The target was the bacterial small ribosomal subunit protein bS20.

Target sequence: MDRHAQQFKRERQDKKRRERNIAAMSKLRSAVKNVLASSKQDEAEKLYKDAVSIIDKAAGKGLIKKNTAARRKSRITRHLNSLA

Starting nanobody, numbered sequentially along the chain: QVQLVESGGGSVQAGGSLRLSCAASGNTSSIRVMGWFRQGPGKEREGVASIFTSSGTTYYTDSVKGRFTISQDNAKNTIYLQMNSLKPEDTAMYFCAGSSRYVTFGLDEGDYAYWGRGTQVTVSS

Predicted complex (target, then binder):
């Protein structure tokens, strides 16, 4: 039946989207954690650049809100300045 | 120390374009972010655009998105502000700014230690 086939396709697409979002959030959290755990300036700067890119991309997709992105970036920015 | 010198200001009719330049000299290798600010008549100075020199990442205030583009030429230690579709509300003294600190967006005055003298942009209707 067309209605059941459309419903099944929608449910499968929703599951794939949810799985991608879970993975993206895990990547974002790991990137922030790695910056905060770093103590050497050169290493921390490389991790910081990566984390900022990940956060900005997540905000651009709507995965996180703009205010959340700003708070995450502020936290890792303060960490970098404490090392310098 | 870092010195910043803006150029490219002038008068233009609404709908026109201007390109501002900011040349940095001195200890430029320490600069992590540069930006453009503006101060209109009777207004507080506001952030317009910023660029992070290592990554090339840019940020813009909402009122200029889609019309203004910040860019850099690291070989010349120079940043630019391409201003298109100019409006009378864009009339302001435009300032170049630089910082050696890490900053979140680079659109707040407090982010910056180095400032140019400014270049006037006047947009007539």
């Amino acid at each position: 039946m067309d209605r059941h086939a459309q419903q099944f396709k929608r449910e499968r697409q929703d599951k794939k989207r949810r799985e991608r979002n879970i993975a993206a959030m895990s990547k974002l959290r790991s990137a922030v954690k790695n910056v905060l755990a770093s103590s050497k300036q050169d290493e921390a700067e490389k991790l910081y650049k990566d984390a900022v890119s990940i956060i900005d991309k997540a905000a651009g997709k709507g995965l996180i809100k703009k205010n959340t992105a700003a708070r995450r970036k502020s936290r890792i920015t303060r960490h970098l300045n404490s090392l310098a | 120390q870092v010195q910043l010198v803006e150029s490219g200001g002038g008068s233009v009719q609404a709908g026109g374009s201007l390109r501002l330049s900011c040349a940095a000299s001195g200890n430029t290798s320490s600069i992590r972010v540069m930006g453009w600010f503006r101060q209109g008549p009777g207004k507080e100075r506001e952030g317009v655009a910023s660029i992070f020199t290592s990554s090339g990442t840019t940020y813009y205030t909402d009122s200029v998105k889609g019309r203004f583009t910040i860019s850099q030429d690291n070989a010349k230690n120079t940043i630019y502000l391409q201003m298109n579709s100019l409006k009378p509300e864009d009339t302001a003294m435009y300032f170049c700014a630089g910082s050696s600190r890490y900053v979140t967006f680079g659109l707040d005055e407090g982010d910056y230690a180095y400032w140019g003298r400014g270049t006037q942009v006047t947009v007539s209707s």

Every structure and every statement about binding here comes from computational prediction, not measurement.

Design 1 introduced p.Tyr59Ala/p.Phe105Ile into the starting nanobody, which served as the template. Tyr59, in CDR2, had hydrogen-bonded to the target's Asp56 and Lys73, while Phe105, in CDR3, had rested against its Ala70 and Lys73. The predicted effect was negative. The complex could not be modelled reliably, perhaps because two aromatic rings had been removed from one patch, although their separate contributions were unknown.

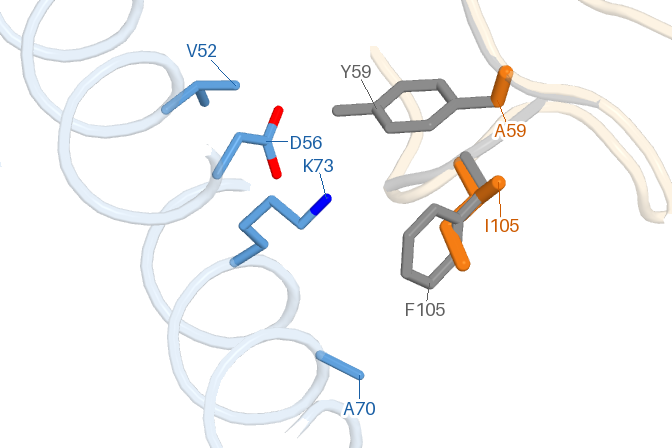
p.Tyr59Ala/p.Phe105Ile laid onto the template's pose near target Asp56, Ala70 and Lys73, with old side chains gray, new ones orange and target residues blue. Each close-up shows one of several predicted models, with close polar atoms joined by dashes; the text follows the consensus of the predictions, so the two can differ.

Design 2 carried p.Arg32Ile/p.Ser54Tyr. Arg32, in CDR1, had only grazed target Gln41 and Glu45, and Ser54, in CDR2, had hydrogen-bonded to target Lys49. The pair underperformed in silico, and its placement was uncertain. Either the loss of a positive charge near the glutamate or crowding by the tyrosine could have been responsible.

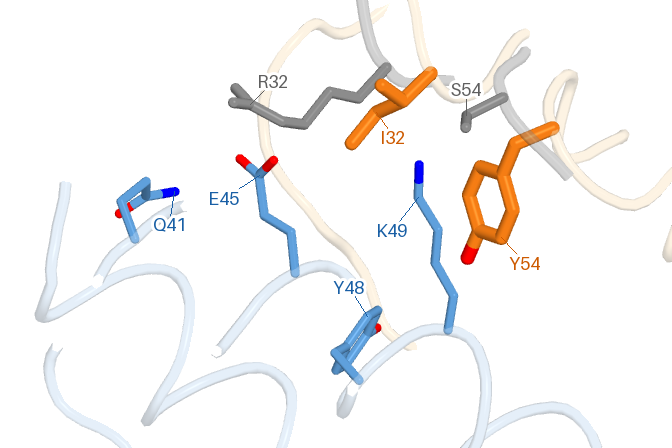
p.Arg32Ile/p.Ser54Tyr with target Gln41, Glu45, Tyr48 and Lys49.

In design 3, p.Tyr102Arg replaced a CDR3 residue that had lain against target Glu45, Tyr48, Leu80 and Asn81, hydrogen-bonding to Glu45 through its side chain and to Asn81 through its backbone. This was predicted to be severely damaging. No dependable binding mode emerged. Arginine might have paired with Glu45, but it was probably a poor substitute for a ring against the nonpolar Leu80.

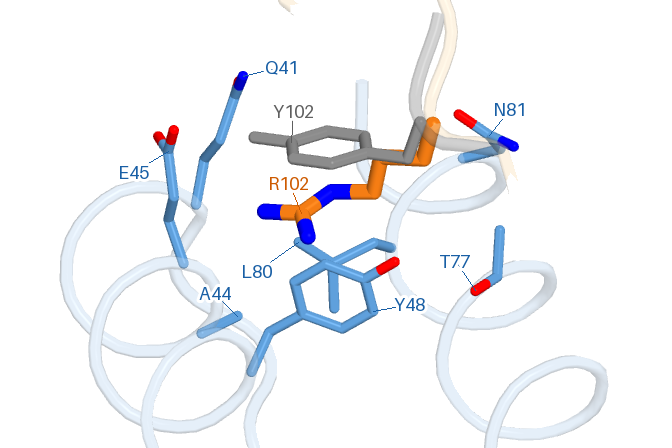
p.Tyr102Arg laid onto the template's pose among target Glu45, Tyr48, Leu80 and Asn81.

Design 4 placed p.Tyr102Pro at the same site, where tyrosine had bridged target Glu45 and Asn81. The predicted effect was strongly negative, with no trustworthy model of the complex. Proline lacks tyrosine's reach and hydroxyl, and its constrained backbone may also have reshaped the loop.

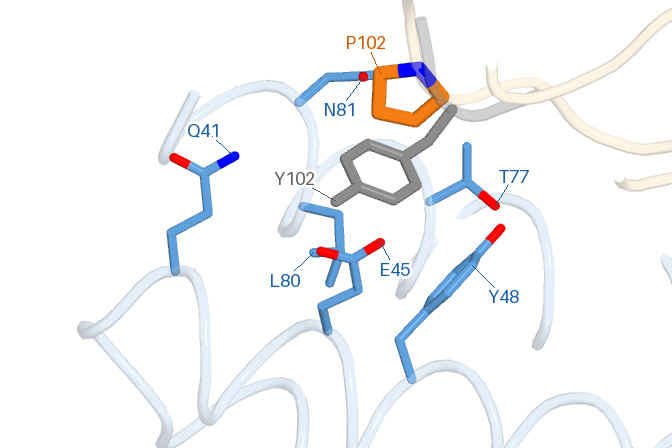
p.Tyr102Pro laid onto the template's pose near target Glu45, Leu80 and Asn81.

Design 5 tested p.Thr104His in CDR3, where threonine had leaned on target Lys73. It outperformed the template in silico and replaced it. Histidine touched both Lys73 and Thr77, and new contacts formed elsewhere: binder Tyr59 with target Lys49, Arg101 with Asn81, and Phe105 with Val52. The larger side chain may have helped the nanobody settle differently against the helices.

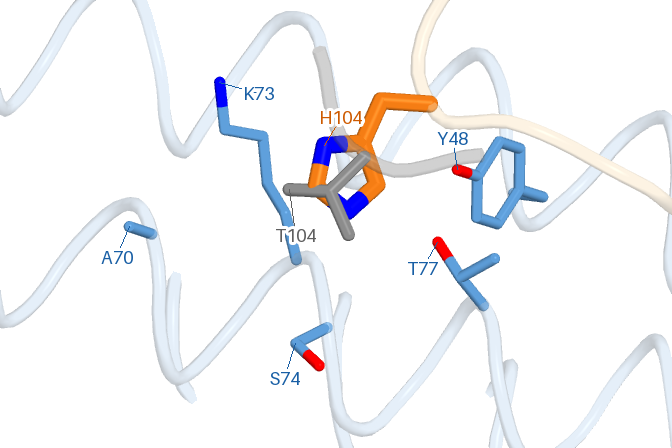
p.Thr104His with target Tyr48, Lys73 and Thr77.

Design 6 carried p.Tyr102Met. In the new template, this tyrosine had hydrogen-bonded to target Gln41 as well as Glu45, while still touching Leu80 and Asn81. The substitution was predicted to be highly damaging and left the docking unresolved. Methionine offered nonpolar bulk, but that apparently could not replace a rigid ring with a polar tip.

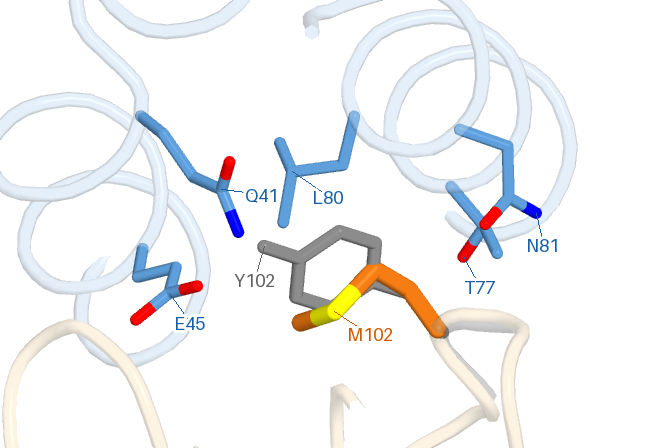
p.Tyr102Met with target Gln41, Glu45, Leu80 and Asn81.

In design 7, p.Phe105Lys exchanged a ring that by then lay against target Val52 and Asp56. The predicted effect was positive, and this design became the template. Lysine kept the Val52 contact and formed a salt bridge with Asp56, while the backbone of binder Ser54 gained a hydrogen bond to target Glu45. Lysine probably suited this mixed surface because its hydrocarbon stem could cover the valine while its charged end met the aspartate.

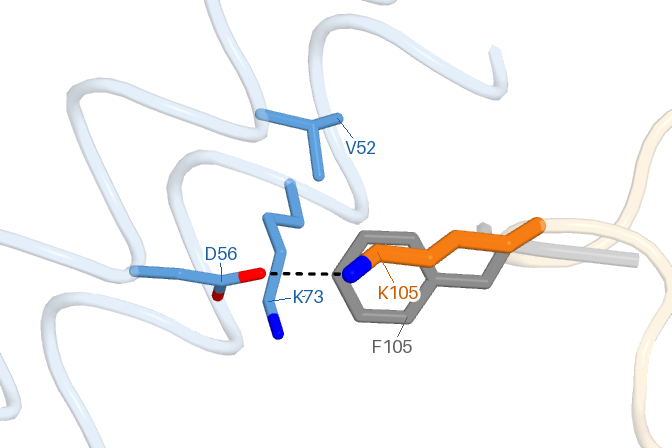
p.Phe105Lys with target Val52, Asp56 and Lys73.

Design 8 restored the original residue through p.His104Thr. In the template, His104 had made a backbone hydrogen bond to target Tyr48. The reversion was predicted to be tolerated but offered no gain, so histidine stayed. Threonine only brushed Tyr48, Val52, Lys73 and Thr77. The earlier benefit of histidine thus seemed to depend on context, mattering less once Lys105 was present.

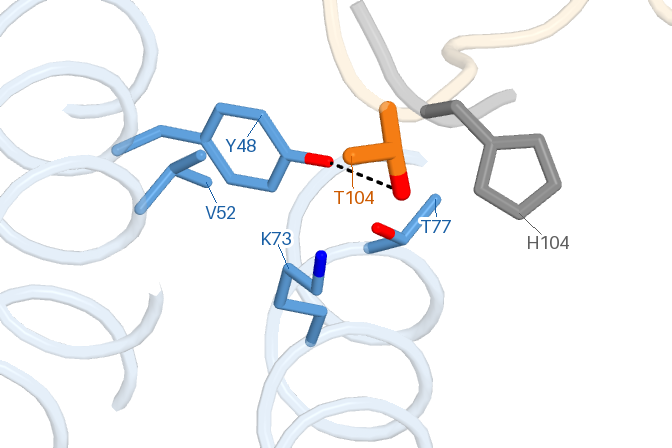
p.His104Thr with target Tyr48, Val52, Lys73 and Thr77.

Design 9 combined p.Ser54Asn/p.Tyr59Asp. Ser54 had nestled against target Gln41 and Asp42, hydrogen-bonding to the Asp42 backbone and, through its own backbone, to Glu45. Tyr59 had lain against target Lys49. The design underperformed badly in silico. Both new residues made only marginal contact, and although binder Phe52 reached Lys49, the backbone hydrogen bond from binder Thr58 to Lys49 and the salt bridge from Lys105 to Asp56 disappeared. The pair seemed to loosen the wider interface, and placing an aspartate near a lysine produced no compensating salt bridge.

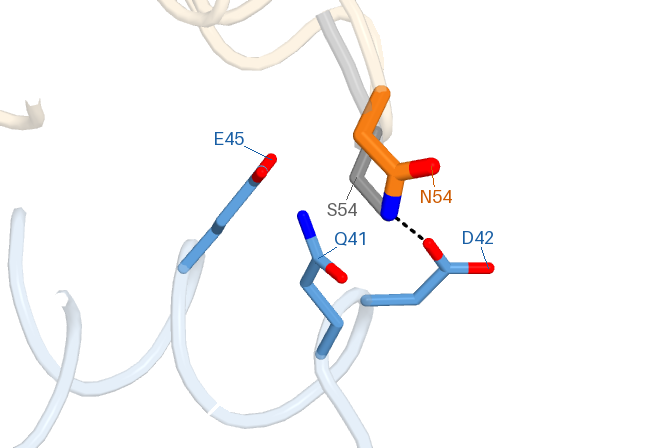
p.Ser54Asn with target Gln41, Asp42 and Glu45.

Design 10 introduced p.Phe52Ile into CDR2, where the binder's phenylalanine had pressed against target Glu45 and Tyr48. The predicted effect was markedly negative. The nanobody could not be placed with confidence, which suggested that a branched aliphatic group could not reproduce the fit of a flat ring.

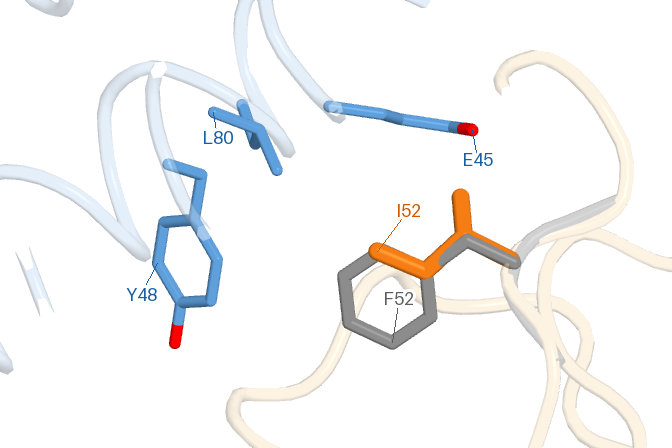
p.Phe52Ile laid onto the template's pose beside target Glu45, Tyr48 and Leu80.

In design 11, p.Ser54Thr altered the serine that had sat against target Gln41 and Asp42. The predicted effect was neutral, and the template was retained. Threonine touched the same residues and hydrogen-bonded to Gln41 and Glu45. A small side chain with a hydroxyl appeared sufficient here, even with different bonding partners.

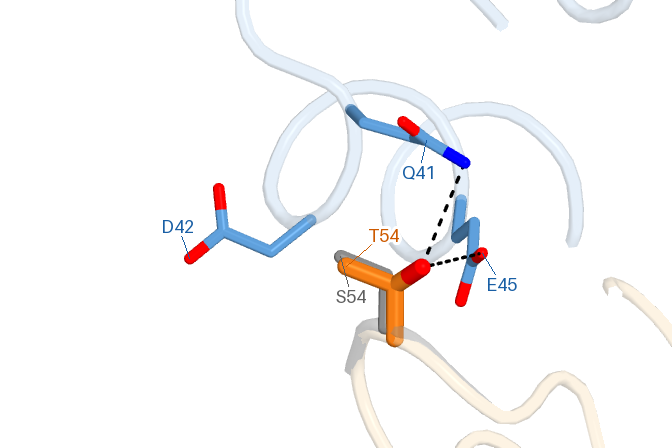
p.Ser54Thr with target Gln41, Asp42 and Glu45.

Design 12, p.Tyr102Phe, removed only the hydroxyl from the binder residue that had hydrogen-bonded to target Gln41 and Glu45. It underperformed by a wide margin in silico and gave no credible complex. Because the ring was preserved, this was the clearest indication that the hydroxyl's hydrogen bonds mattered.

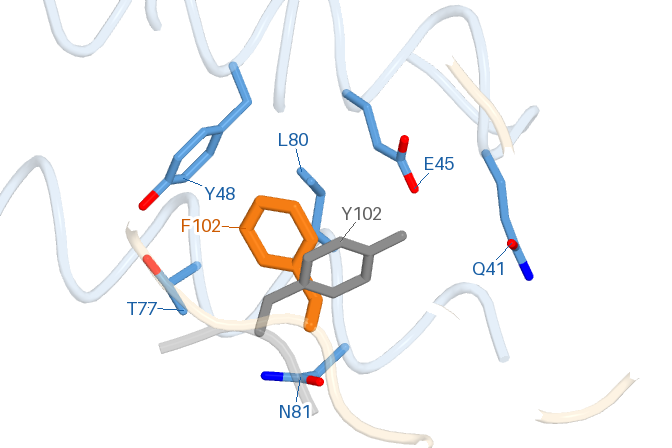
p.Tyr102Phe with target Gln41, Glu45, Tyr48 and Leu80.

Design 13, p.Tyr102Ser, kept a hydroxyl but removed the ring that had lain against target Glu45, Leu80 and Asn81. This was predicted to be very damaging, and the binding mode was again uncertain. Serine was presumably too short to reach the polar partners or cover Leu80. Taken with the phenylalanine result, this implied that ring and hydroxyl were needed together.

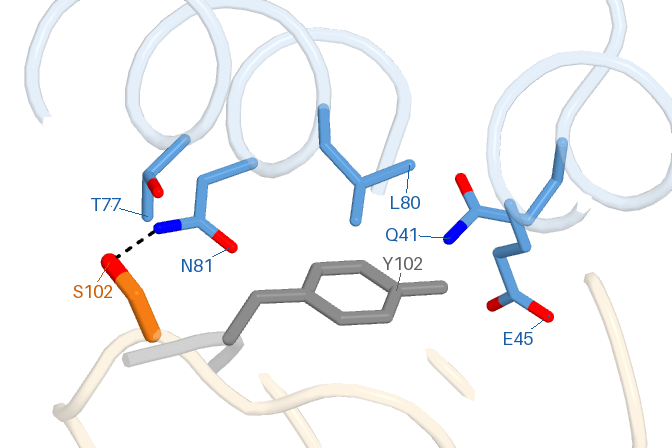
p.Tyr102Ser with target Gln41, Glu45, Leu80 and Asn81.

Design 14 used p.Phe52Ser to put a small polar residue in place of the ring adjoining target Glu45 and Tyr48. The predicted effect was strongly negative. No reliable arrangement was found, plausibly because serine left empty the space that phenylalanine had filled.

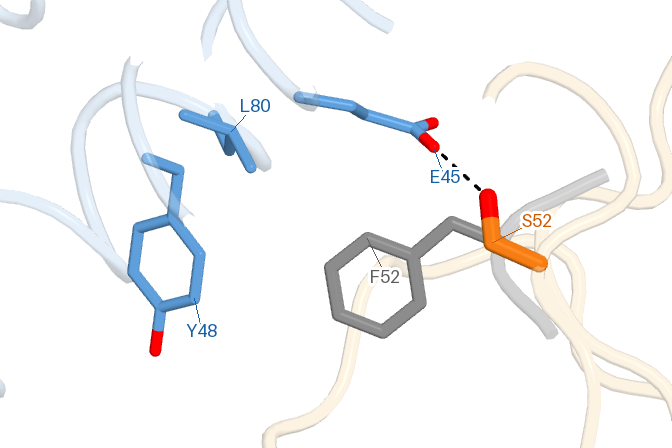
p.Phe52Ser with target Glu45, Tyr48 and Leu80.

Design 15 paired p.Thr57Ser/p.Tyr59Arg, changing two CDR2 residues that had both rested on target Lys49. It greatly underperformed the template in silico, without a convincing docked structure. Serine offered less surface and arginine brought a like charge toward the lysine, so either might have contributed.

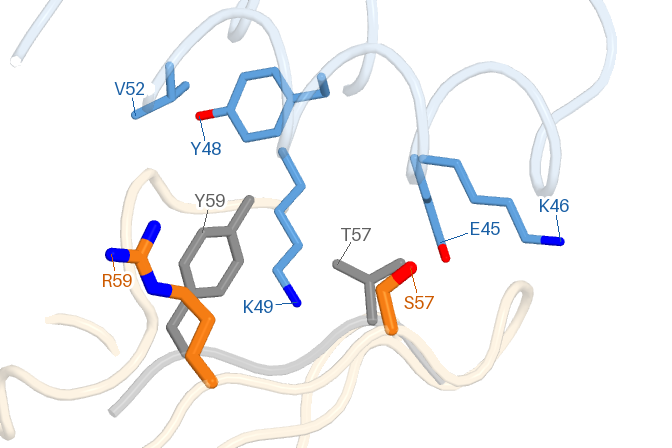
p.Thr57Ser/p.Tyr59Arg with target Lys46, Tyr48 and Lys49.

Design 16 carried p.Ser55Val in CDR2. Ser55 had fitted against target Asp42, Glu45 and Lys46, hydrogen-bonding to Glu45 through both side chain and backbone. The substitution was predicted to be severely damaging. Valine kept those neighbours and the backbone bond but could not make the side-chain bond. Binder Ser54 gained a hydrogen bond to Asp42, while Tyr59 lost touch with target Lys49. The likely cost lay in setting a nonpolar group against a carboxylate that had previously had a hydroxyl partner.

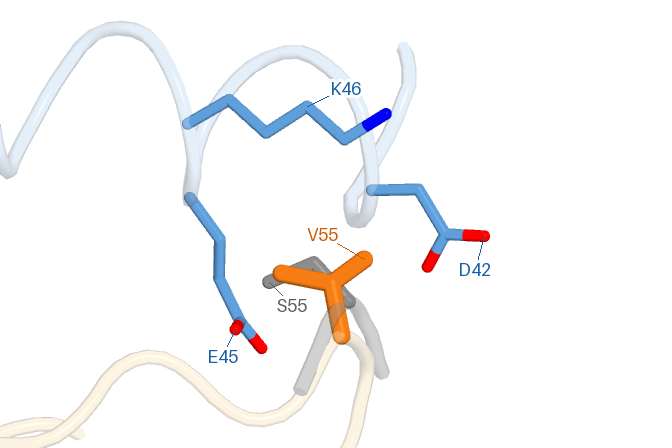
p.Ser55Val with target Asp42, Glu45 and Lys46.

In design 17, p.Phe52Tyr added a hydroxyl to the binder ring that had contacted target Glu45 and Tyr48. The predicted effect was sharply negative, and the complex was poorly defined. The template's contacts did not explain this, though a snug site with no room for an extra polar group would fit the results for isoleucine, serine and tyrosine alike.

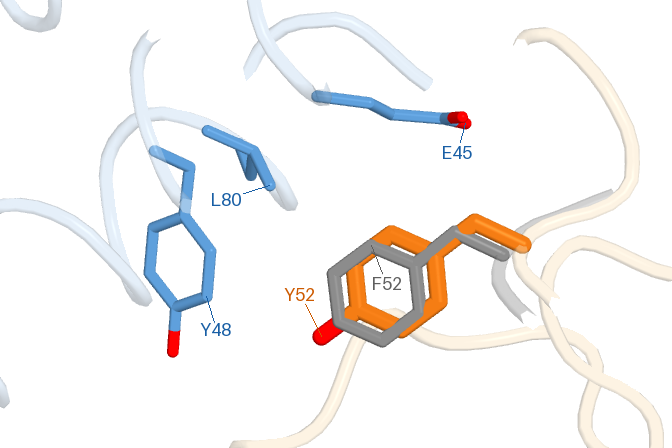
p.Phe52Tyr with target Glu45, Tyr48 and Leu80.

Design 18 combined p.Tyr102Ile/p.Val103Leu in CDR3. Tyr102 had linked target Gln41, Glu45, Leu80 and Asn81, whereas Val103 had scarcely reached target Thr77. The pair was predicted to be highly damaging. Ile102 retained the Leu80 contact and the backbone bond to Asn81 but lost Gln41 and Glu45, and Leu103 only skimmed Tyr48 and Thr77. Binder Arg32 gained a salt bridge to Glu45, Ser54 traded its bond to Glu45 for bonds to Gln41 and Asp42, and Ser55 left Lys46. Loss of the tyrosine was the probable cause given the single substitutions, although leucine was not tested alone.

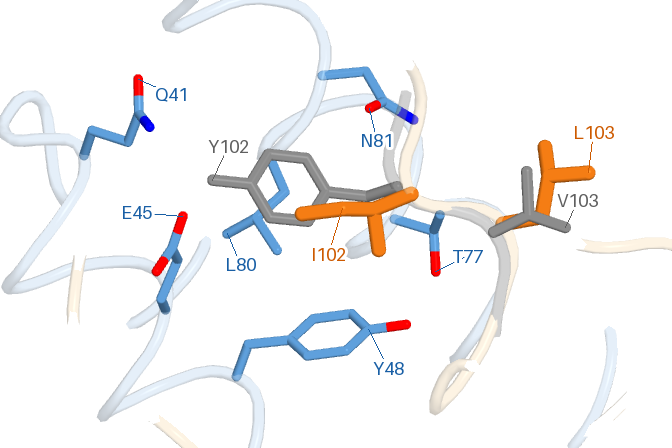
p.Tyr102Ile/p.Val103Leu with target Glu45, Tyr48, Thr77, Leu80 and Asn81.

Design 19 introduced p.Thr57Val/p.Asp108Asn. Thr57 had touched target Lys49, while Asp108, in CDR3, had made no persistent contact with the target. The combination was predicted to be advantageous and became the template. Val57 lay against both Lys46 and Lys49, and Asn108 remained uninvolved. Valine may have suited the hydrocarbon stems of the lysines, or removing a negative charge may have helped indirectly, but neither substitution was tested alone.

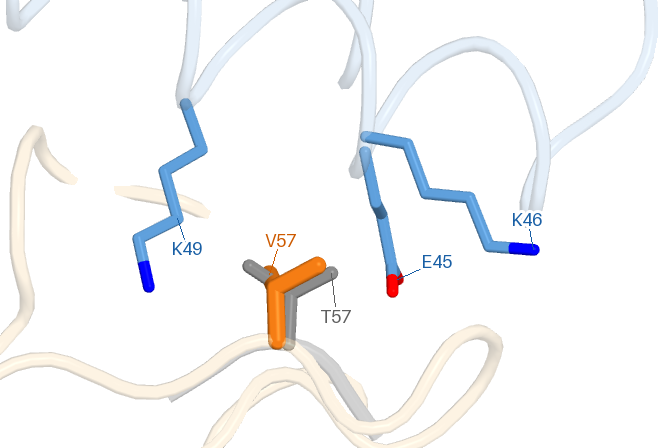
p.Thr57Val with target Glu45, Lys46 and Lys49.

Design 19 was the best overall. Carrying p.Thr57Val/p.Thr104His/p.Phe105Lys/p.Asp108Asn, it far outperformed the starting nanobody in silico and had a confidently predicted interface.

Final sequence: QVQLVESGGGSVQAGGSLRLSCAASGNTSSIRVMGWFRQGPGKEREGVASIFTSSGVTYYTDSVKGRFTISQDNAKNTIYLQMNSLKPEDTAMYFCAGSSRYVHKGLNEGDYAYWGRGTQVTVSS

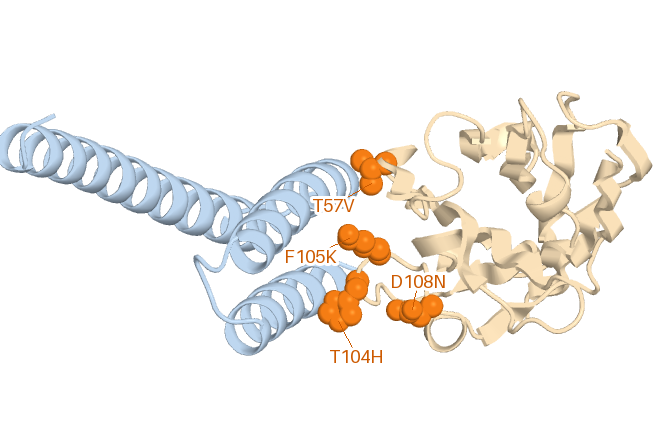
The final complex, with the target pale blue, the binder pale orange and side chains that differ from the start shown as orange spheres.

The predictions favored a binder that gripped this helical surface with CDR2 and CDR3, centred on target Glu45. Binder position 102 needed tyrosine, with its ring against Leu80, its hydroxyl toward Gln41 and Glu45, and its backbone bonded to Asn81. Position 52 preferred phenylalanine against Glu45 and Tyr48. Small hydroxyl-bearing residues suited the acidic patch around Asp42 and Glu45: serine at 55, and serine or threonine at 54.

Farther along, the models favored uncharged side chains against the target's lysines, with binder Val57 on Lys46 and Lys49 and Tyr59 on Lys49, supported by a backbone hydrogen bond from Thr58. Lysine at binder position 105 matched target Val52 and Asp56, and with it in place, position 104 accepted histidine or threonine.

The predictions argued against replacing binder Tyr102 or Phe52, even with the closest aromatic relative, and against a nonpolar residue at 55. With less certainty, since these were tested only in pairs, they also disfavored asparagine or tyrosine at 54 and either charge at 59.